# Mutational analysis of an antibody Fv designed against a PIN domain protein

The target was a PIN domain protein from an unclassified Picosynechococcus, and the sequence used may represent a single domain of it.

Target sequence: MSQNLFVDTNIFLYRVLKNIKDDPEDFARKKKIATKVTEFENIFISTQVVNEVSANLIKKANFKEVDIRRFTDSLYKHYQIIQIDYDVFLEASHLREKYYFSYWDSLIIASALKVNVELLYSEDMHHGLVVDNQLTIINPFEPSSKL

The site centered on a lysine-rich helical stretch and a proline-containing loop near the C-terminus. The binder was an antibody Fv.

Starting design: VH: EVQLVQSGAEVKKPGASVKVSCKASGYTIGEYFHYWVRQAPGQGLEWIGEILAYLNILNFNEKFKSRATLTVDTSTSTAYLELSSLRSEDTAVYYCARSDGPPYWGQGTLVTVSS VL: DIQMTQSPSSLSASVGDRVTITCKASQNVSDEVAWFQQKPGKAPKGLIYSADNLASGVPSRFSGSGSGTDFTLTISSLQPEDFATYYCQQDYSSTWTFGQGTKVEIK

Computed backbone of the complex, before any changes:
């Protein structure tokens, strides 16, 4: 029910962007899931997520800067925003060495580990992977995928 | 080939509970939101609540929140609505539906509450 | 909660007519609107999802449009089997709401 949850960029993108994909039924399903899971209490995101969503809104949704400022204010009001700092950069480097994550994924994972969250929702990472016996990565859109 | 098949009509007395089943076929029940709606005689549609079993997400219309229970049994591919403390105004046809893309509806279950 | 208001509440039309039903949301619901058809004694049947996507098996004379707060269901050439009540519904918020319905009667 109420659980500390770290959320990756593409979850927010399903919520905020219009469908431009060939499979409108699958997009509609994912958008609804994304909308509901981003309305949980105790959600954490990194400043990297803020950057990536904002960039996509400008590029793909024609957001003006006043809209971006309003969106940013809304994110900081509703979510716990984790700034990527020195400790996150170092932990992300160790994670890339140990797990072979991409550069950007490692920053998200390190941020989640920093705040002791046990769940990370992401479509693009390895569903079911447990990082450092602490953080489980879940793809919220693929419930039939098993570890 | 998506199908939602509901349990048969029920007659209940005030104060009782009713449990309506909705068996899904043609898809994995846990991947989709399922919602419950009722329609009193001569009235429009009224949303009761929704469930996504995979992530254990439950949302209710505040009117029903204290009396309604939504569950899904993934092993039998069946969604359930249980409504307790029934009153005569709960007389309605109860529908299950799958959301998230094309809406698929069950055939409806008439629940009659009378003394 | 988000209110969904349909217009008109009823209408009469002849076979072959173009019929337009509108639905207004009390706040922005993006494209998260579905349209249903219901005949007396029958379960609702989905017609349109995500504002403008035609459900499988639904005749092409049905179409949907709109975004934000204003949505439209159109029947381009009314047929005898289209006598029914039509509902819009939003699923944008955590609380789902339906329009009050529009009854379409054949002259």
């Amino acid at each position: 029910m109420s659980q500390n949850l770290f959320v990756d960029t593409n979850i927010f993108l399903y919520r905020v962007l219009k469908n431009i994909k060939d499979d409108p039924e699958d997009f509609a399903r994912k958008k609804k899931i994304a909308t509901k899971v981003t309305e949980f209490e105790n959600i954490f995101i990194s400043t990297q997520v803020v950057n990536e969503v904002s960039a996509n809104l400008i590029k793909k949704a024609n957001f003006k800067e006043v809209d971006i400022r309003r969106f940013t204010d809304s994110l900081y009001k509703h979510y716990q925003i984790i700034q990527i700092d020195y400790d996150v950069f170092l932990e992300a480097s160790h994670l890339r060495e140990k797990y072979y994550f991409s550069y950007w994924d490692s920053l998200i994972i390190a941020s989640a580990l920093k705040v002791n969250v046990e769940l990370l929702y992401s479509e693009d990472m390895h569903h079911g992977l447990v990082v450092d016996n602490q953080l489980t990565i879940i793809n919220p859109f693929e419930p039939s995928s098993k570890l | 080939e998506v199908q939602l098949v509901q349990s048969g009509a029920e007659v209940k007395k005030p104060g009782a509970s009713v449990k309506v089943s909705c068996k899904a076929s043609g898809y994995t029940i846990g991947e989709y939101f399922h919602y419950w709606v009722r329609q009193a005689p001569g009235q429009g549609l009224e949303w009761i609540g929704e469930i996504l079993a995979y992530l254990n997400i439950l949302n209710f219309n505040e009117k029903f929140k204290s009396r309604a229970t939504l569950t899904v049994d993934t092993s039998t591919s069946t969604a359930y609505l249980e409504l307790s403390s029934l009153r005569s105004e709960d007389t309605a046809v109860y529908y299950c539906a799958r959301s998230d893309g094309p809406p698929y509806w069950g055939q409806g279950t008439l629940v009659t509450v009378s003394s | 909660d988000i209110q969904m208001t349909q217009s008109p509440s009823s209408l009469s039309a002849s076979v072959g007519d173009r019929v337009t039903i509108t639905c207004k949301a009390s706040q922005n619901v993006s494209d998260e609107v579905a349209w249903f058809q219901q005949k007396p004694g029958k379960a609702p049947k989905g017609l349109i999802y995500s504002a403008d996507n035609l459900a499988s098996g639904v005749p092409s004379r049905f179409s949907g449009s709109g975004s934000g707060t204003d949505f439209t269901l159109t029947i381009s050439s009314l047929q005898p089997e289209d006598f029914a009540t039509y509902y819009c519904q939003q699923d944008y918020s955590s609380t789902w709401t339906f329009g009050q319905g529009t009854k379409v009667e054949i002259k």

All structures were computed, so every effect on binding is a prediction and not a measurement. Binder residues carry the prefix H: (heavy chain) or L: (light chain), and unprefixed residues belong to the target. Numbering is sequential along each chain.

## Trial 1

Arginine was introduced in place of both H:Tyr54 and L:Tyr49. H:Tyr54, in CDR-H2, had rested against target Pro140, Glu142 and Pro143, while the framework residue L:Tyr49 had covered Pro24 and Glu25. What the mutations did to predicted binding, relative to the starting design, was reduce it sharply.

No reliable binding orientation emerged. Flexible, charged arginines may have been poor substitutes for rings lying against prolines, although the two effects could not be separated.

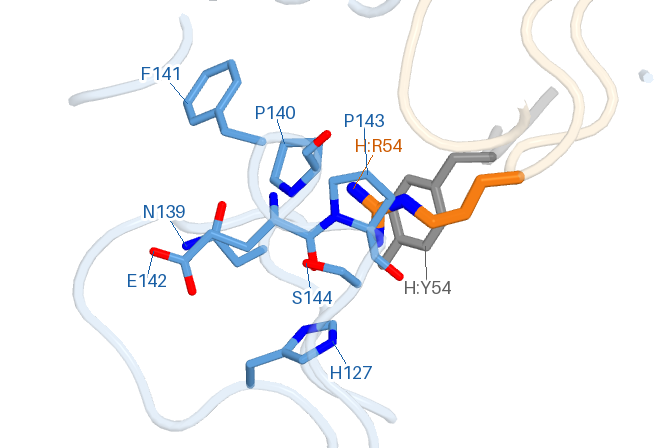
Arginine (orange) in place of H:Tyr54 (gray), overlaid on the earlier design's pose, with target residues including Pro140, Glu142 and Pro143 in blue. Only one of the repeated predictions is pictured each time, with dashes for its possible hydrogen bonds; the text goes by what most predictions agree on, which may be fewer bonds.

## Trial 2

This variant carried valine in place of H:Tyr54, glycine in place of L:Asp31 and aspartate in place of L:Tyr92. H:Tyr54 had contacted the C-terminal loop, L:Asp31 in CDR-L1 had formed a salt bridge with Lys31, and L:Tyr92 in CDR-L3 had grazed Thr35. Predicted affinity was severely compromised compared with the starting design.

The complex could not be modeled with confidence. Removal of the charge partner for Lys31 was one plausible contributor.

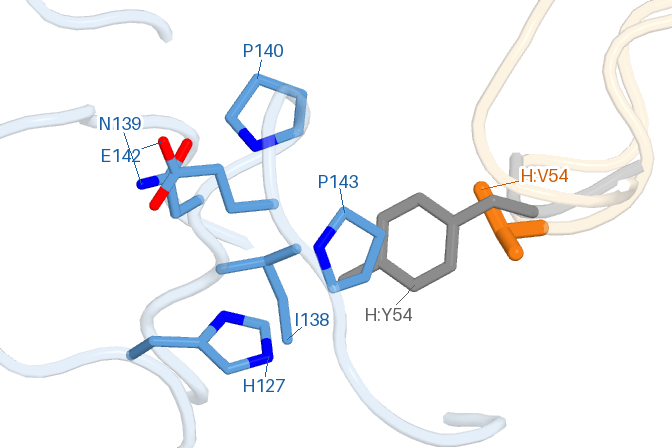
Valine in place of H:Tyr54, with target Pro140, Glu142 and Pro143.

## Trial 3

Phenylalanine was tested in place of H:Tyr32, which had packed against Arg29 from CDR-H1, together with arginine in place of L:Ser30, which had hydrogen-bonded to Lys31. Modeled binding trailed far behind that of the starting design.

The variant's position on the target was uncertain. An arginine beside Lys31 could have caused charge repulsion, but a cost from losing the tyrosine hydroxyl was not excluded.

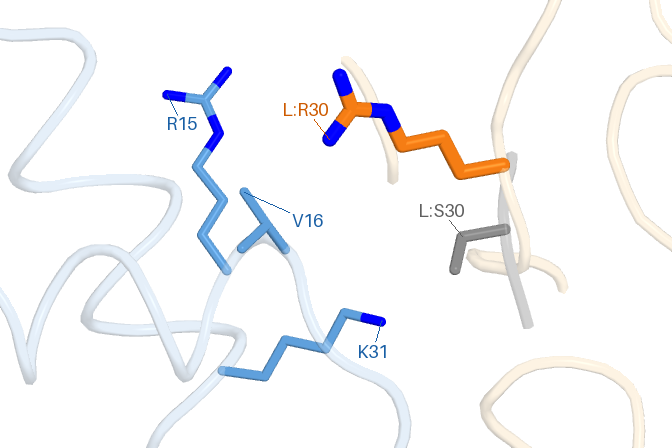
Arginine in place of L:Ser30, with target Arg15, Val16 and Lys31.

## Trial 4

The mutations were threonine in place of H:Glu31, which had lain against Pro143, and tryptophan in place of H:Gly101, a CDR-H3 residue in marginal contact with Glu25 and Ala28. Computationally, this binder compared very unfavorably with the starting design.

No dependable contacts could be assigned. Tryptophan may have crowded the target helix or disturbed a loop conformation that required glycine.

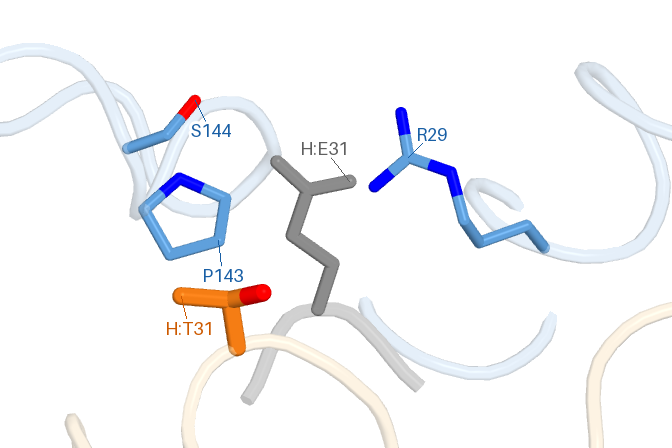
Threonine in place of H:Glu31, overlaid on the earlier design's pose, with target Arg29, Pro143 and Ser144.

## Trial 5

Asparagine in place of H:Tyr54 was combined with valine in place of L:Tyr49, replacing the rings that had met the C-terminal loop and Pro24 and Glu25, respectively. The predicted effect was much weaker binding than in the starting design.

The model gave no trustworthy arrangement. Two chemically different replacements of this pair had now fared poorly, suggesting that at least one tyrosine supported the starting interface.

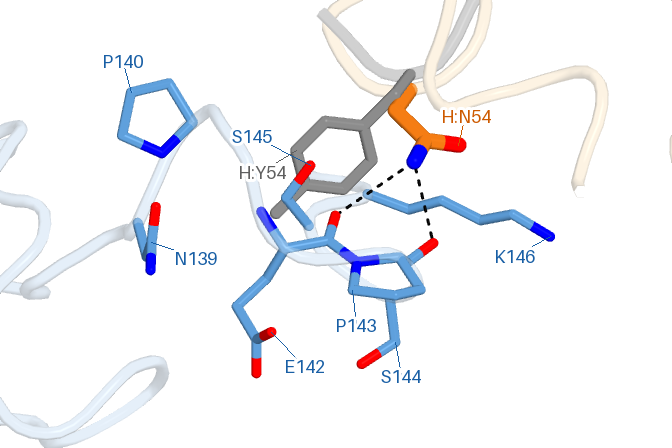
Asparagine in place of H:Tyr54, with target Pro140, Glu142, Pro143 and Ser144.

## Trial 6

CDR-L1 received aspartate in place of L:Ser30 and methionine in place of L:Glu32. Both original residues had engaged Lys31, the serine through a hydrogen bond and the glutamate through packing and a salt bridge. The predicted interaction benefited, and this variant replaced the starting design as the best design so far.

L:Asp30 formed a salt bridge with Lys31, while L:Met32 packed against Lys31, Lys32 and Thr35. Elsewhere, L:Asp91 gained a salt bridge with Lys32. The pair appeared to preserve charge pairing at Lys31 while adding a flexible, nonpolar side chain suited to the hydrocarbon portions of the lysines.

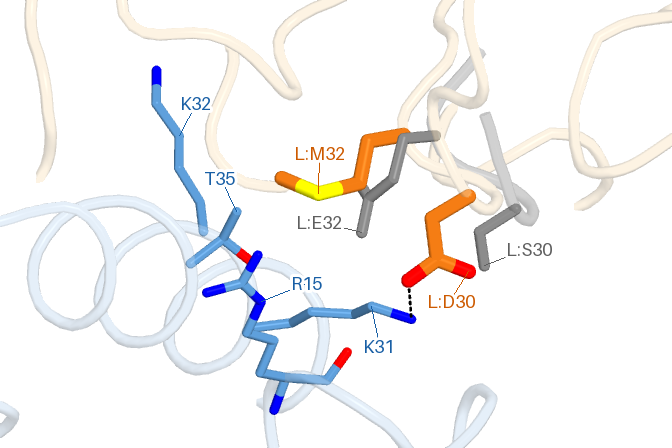
Methionine in place of L:Glu32 and aspartate in place of L:Ser30, with target Arg15, Lys31, Lys32 and Thr35.

## Trial 7

This trial put tryptophan in place of H:Arg98, threonine in place of L:Met32 and lysine in place of L:Tyr92. H:Arg98 in CDR-H3 had formed a salt bridge with Glu25, L:Met32 had lain across Lys31, Lys32 and Thr35, and L:Tyr92 had also met Thr35. Together, the mutations greatly reduced predicted binding relative to the best design so far.

No well-defined complex was obtained. A lost salt bridge, shorter reach at L:32 and added positive charge near the target lysines were all possible causes.

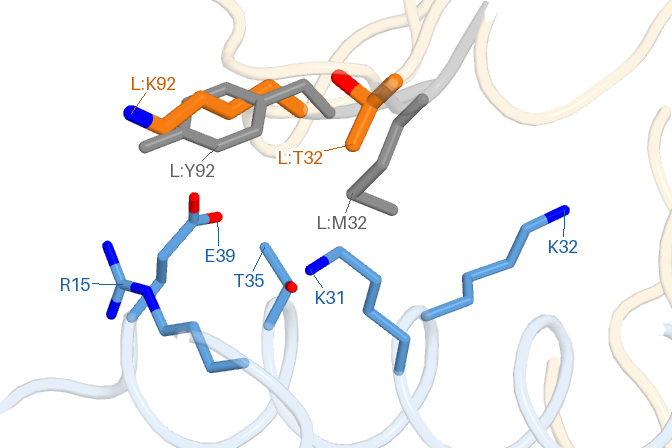
Threonine in place of L:Met32 and lysine in place of L:Tyr92, with target Lys31, Lys32 and Thr35.

## Trial 8

Glycine was introduced in place of H:Leu55, which had packed against Pro140, and asparagine in place of L:Ser93, which had made a backbone hydrogen bond to Lys36. Computed affinity was heavily compromised, and the trial 6 design was retained.

The binder could not be placed reliably. Glycine removed a nonpolar side chain and may have loosened CDR-H2, though the asparagine could also have contributed.

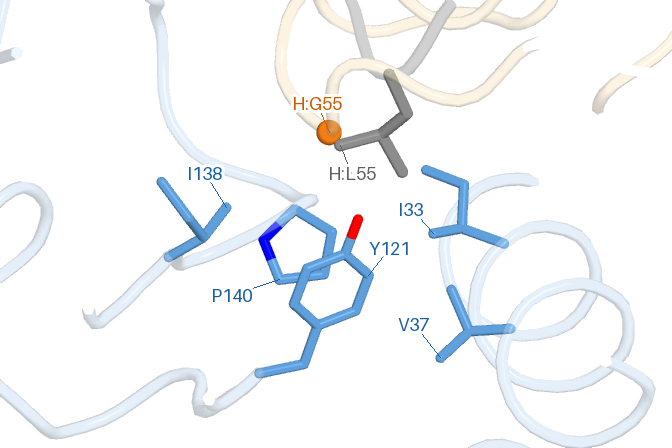
Glycine in place of H:Leu55, with target Ile33, Val37, Tyr121, Ile138 and Pro140.

## Trial 9

The variant had phenylalanine in place of H:Leu52, aspartate in place of H:Ile57 and glutamine in place of L:Tyr92. These residues had contacted Ile33, Phe40 and Thr35, respectively. Its predicted binding trailed that of the best design so far.

H:Phe52 still met Ile33, H:Asp57 exchanged the Phe40 contact for packing and a salt bridge with Lys36, and L:Gln92 only brushed Lys32 and Thr35. L:Asp91 gained a backbone hydrogen bond to Lys32. However, H:Leu55 lost Pro140, H:Asp100 lost its salt bridge with Lys32, and L:Ser93 lost its hydrogen bond to Lys36. The new polar contacts apparently did not offset these scattered losses.

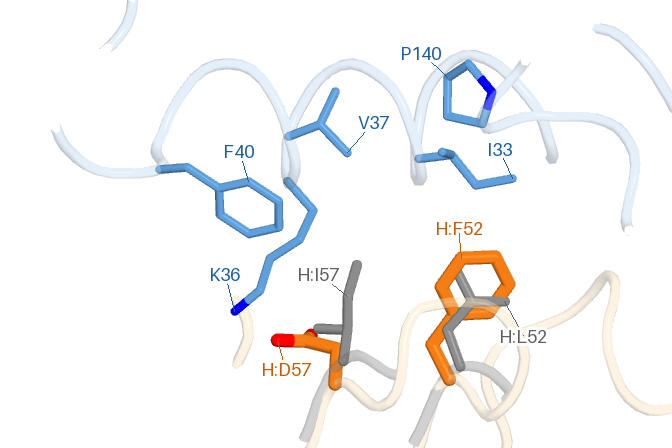
Aspartate in place of H:Ile57 and phenylalanine in place of H:Leu52, with target Ile33, Lys36 and Phe40.

## Trial 10

Aspartate in place of H:Glu31 accompanied glutamine in place of H:Pro102 and alanine in place of L:Trp96. H:Glu31 had rested on Pro143 and H:Pro102 in CDR-H3 on Glu25, while L:Trp96 in CDR-L3 had only skimmed Lys32. Computationally, the variant bound favorably compared with the best design so far, and all three mutations were carried forward.

H:Asp31 kept the Pro143 contact, H:Gln102 touched Glu25 lightly, and L:Ala96 made no consistent contact with the target. These contacts did not explain the improvement.

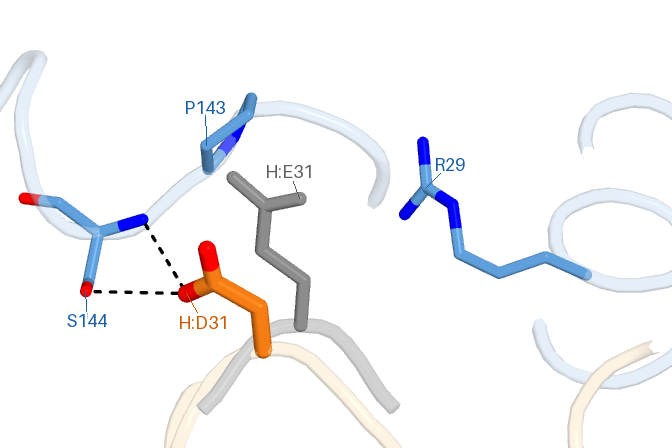
Aspartate in place of H:Glu31, with target Arg29, Pro143 and Ser144.

## Trial 11

Phenylalanine was put in place of H:Leu52, H:Leu55 and L:Tyr92. H:Leu55 had packed against Pro140, whereas H:Leu52 had made only slight contact with Ile33, as had L:Tyr92 with Arg15 and Thr35. The computed effect was much weaker binding, so the trial 10 design was kept.

H:Phe52 contacted Ile33 and Pro143, H:Phe55 reached Met1, Tyr121, Ile138, Pro140 and Pro143, and L:Phe92 grazed Thr35 and Lys36. H:Asp31 picked up Ser144. H:Tyr54 gained a hydrogen bond to the Pro143 backbone but lost its packing against Pro140 and Glu142. Despite their broader contacts, the larger CDR-H2 side chains may have distorted the fit. H:Phe52 had also appeared in trial 9, but was never tested alone.

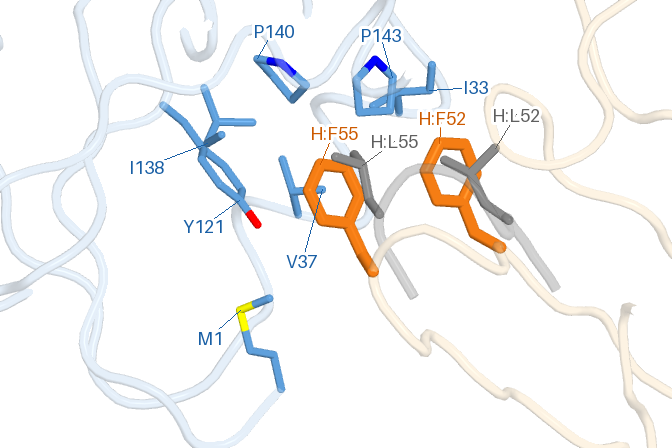
Phenylalanine in place of H:Leu55 and H:Leu52, with target Ile33, Tyr121, Ile138, Pro140 and Pro143.

## Trial 12

The mutations were glycine in place of H:Asp100, which had leaned on Arg29 from CDR-H3, and tyrosine in place of L:Asn53, a CDR-L2 residue just within reach of Pro24. The modeled interaction benefited, and the variant became the best design so far.

H:Gly100 formed a backbone-to-backbone hydrogen bond with Arg29. L:Tyr53 hydrogen-bonded to the backbone of Asn19, Ile20 and Lys21, and packed against those residues and Pro24. Nearby, L:Asp31 bonded to the Asn19 backbone, and L:Ser50 gained packing and a hydrogen bond with Asn19. The longer tyrosine plausibly extended the interface onto this loop, while glycine may have let CDR-H3 approach the helix more closely. Neither effect was isolated.

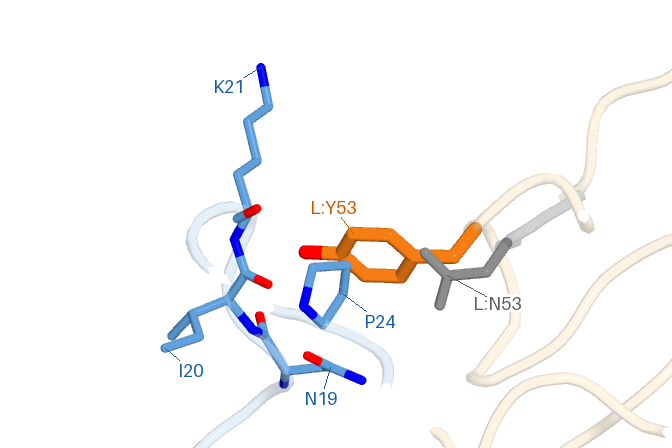
Tyrosine in place of L:Asn53, with target Asn19, Ile20, Lys21 and Pro24.

## Trial 13

Leucine was tested in place of H:Tyr54, with histidine in place of L:Met32. The tyrosine had covered Pro140, Glu142 and Ser144, and the methionine Lys31, Lys32 and Thr35. The pair markedly reduced predicted binding relative to the best design so far.

The binding mode was unresolved. Like threonine in trial 7, histidine may have been less able than methionine to lie along the lysines, although a contribution from leucine remained possible.

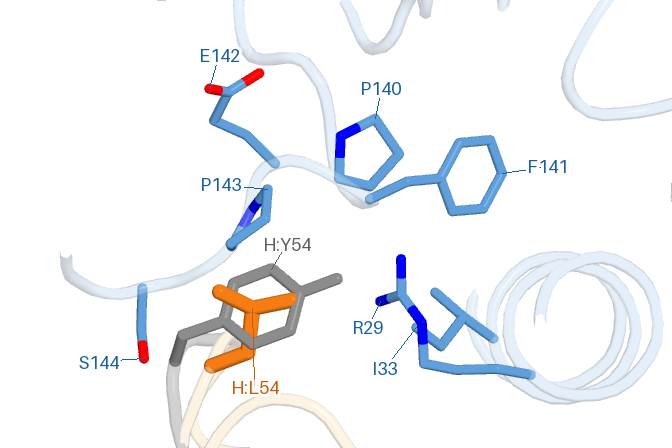
Leucine in place of H:Tyr54, with target Pro140, Glu142, Pro143 and Ser144.

## Trial 14

This variant carried threonine in place of H:Tyr54, which had lain on the C-terminal loop, and phenylalanine in place of L:Tyr53, which had engaged Asn19 through Lys21 and Pro24. Predicted affinity was essentially unaltered, and neither mutation was carried forward.

H:Thr54 merely brushed Ser144. L:Phe53 retained the packing of the tyrosine without its hydrogen bonds. Unless the effects canceled, the ring at L:53 mattered more than its hydroxyl, and the H:54 ring was dispensable in this background.

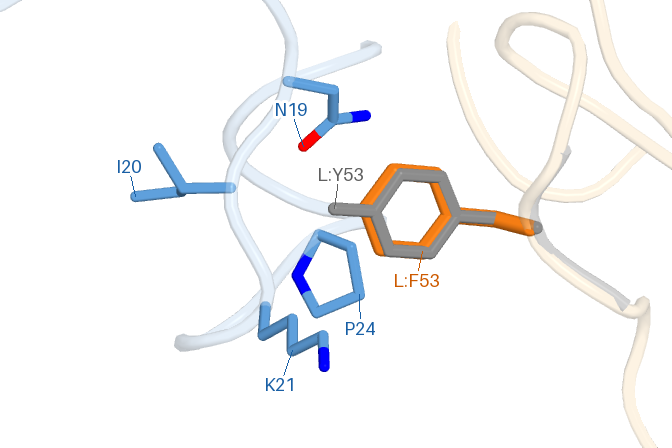
Phenylalanine in place of L:Tyr53, with target Asn19, Ile20, Lys21 and Pro24.

## Trial 15

Serine in place of H:Tyr54 was paired with phenylalanine in place of L:Tyr92. The first tyrosine had contacted Pro140, Glu142 and Ser144, and the second Thr35. Modeled binding resembled that of the best design so far, which was retained.

H:Ser54 packed against Ser144, and L:Phe92 lightly touched Thr35 and Lys36. This supported tolerance of small polar residues at H:54, and pointed tentatively to the CDR-H2 phenylalanines as the problem in trial 11.

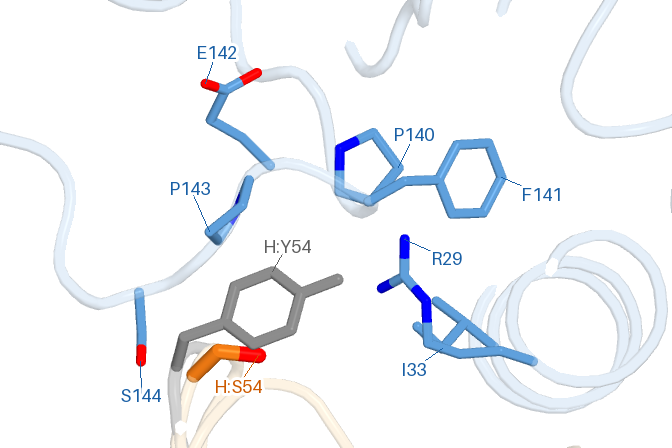
Serine in place of H:Tyr54, with target Pro140, Glu142, Pro143 and Ser144.

## Final design and target preferences

The trial 12 design was the best overall and was predicted to bind far better than the starting design. It carried H:Asp31, H:Gly100, H:Gln102, L:Asp30, L:Met32, L:Tyr53 and L:Ala96.

Final design: VH: EVQLVQSGAEVKKPGASVKVSCKASGYTIGDYFHYWVRQAPGQGLEWIGEILAYLNILNFNEKFKSRATLTVDTSTSTAYLELSSLRSEDTAVYYCARSGGQPYWGQGTLVTVSS VL: DIQMTQSPSSLSASVGDRVTITCKASQNVDDMVAWFQQKPGKAPKGLIYSADYLASGVPSRFSGSGSGTDFTLTISSLQPEDFATYYCQQDYSSTATFGQGTKVEIK

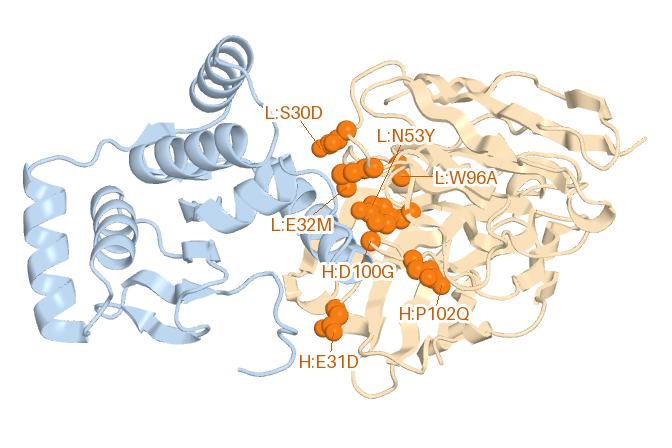
The final complex, with the target in pale blue, the binder in pale orange and side chains that differ from the start as orange spheres.

The predictions favored acidic partners for the helix lysines. In the confidently modeled final interface, L:Asp30 and L:Asp31 paired with Lys31, L:Asp91 with Lys32, and H:Glu50 with Lys32 and Lys36, while H:Arg98 supplied the opposite charge for Glu25. Nonpolar packing accompanied these pairs, with flexible L:Met32 and aromatic H:Phe33 along the lysines, and aliphatic H:Leu52, H:Leu55 and H:Ile57 against Ile33, Pro140 and Phe40.

The favored design also placed aromatic rings at L:49 and L:53 around Pro24 and the preceding loop, and H:Tyr32 and H:Gly100 beside Arg29. In that background, H:54 accepted tyrosine, threonine or serine.

Although no mutation was tested alone, the predictions argued against positive charge near the target lysines, added bulk at H:52, H:55 or H:101, polar replacements for L:Met32, and removal of the packing side chains at L:49, H:55 or H:57.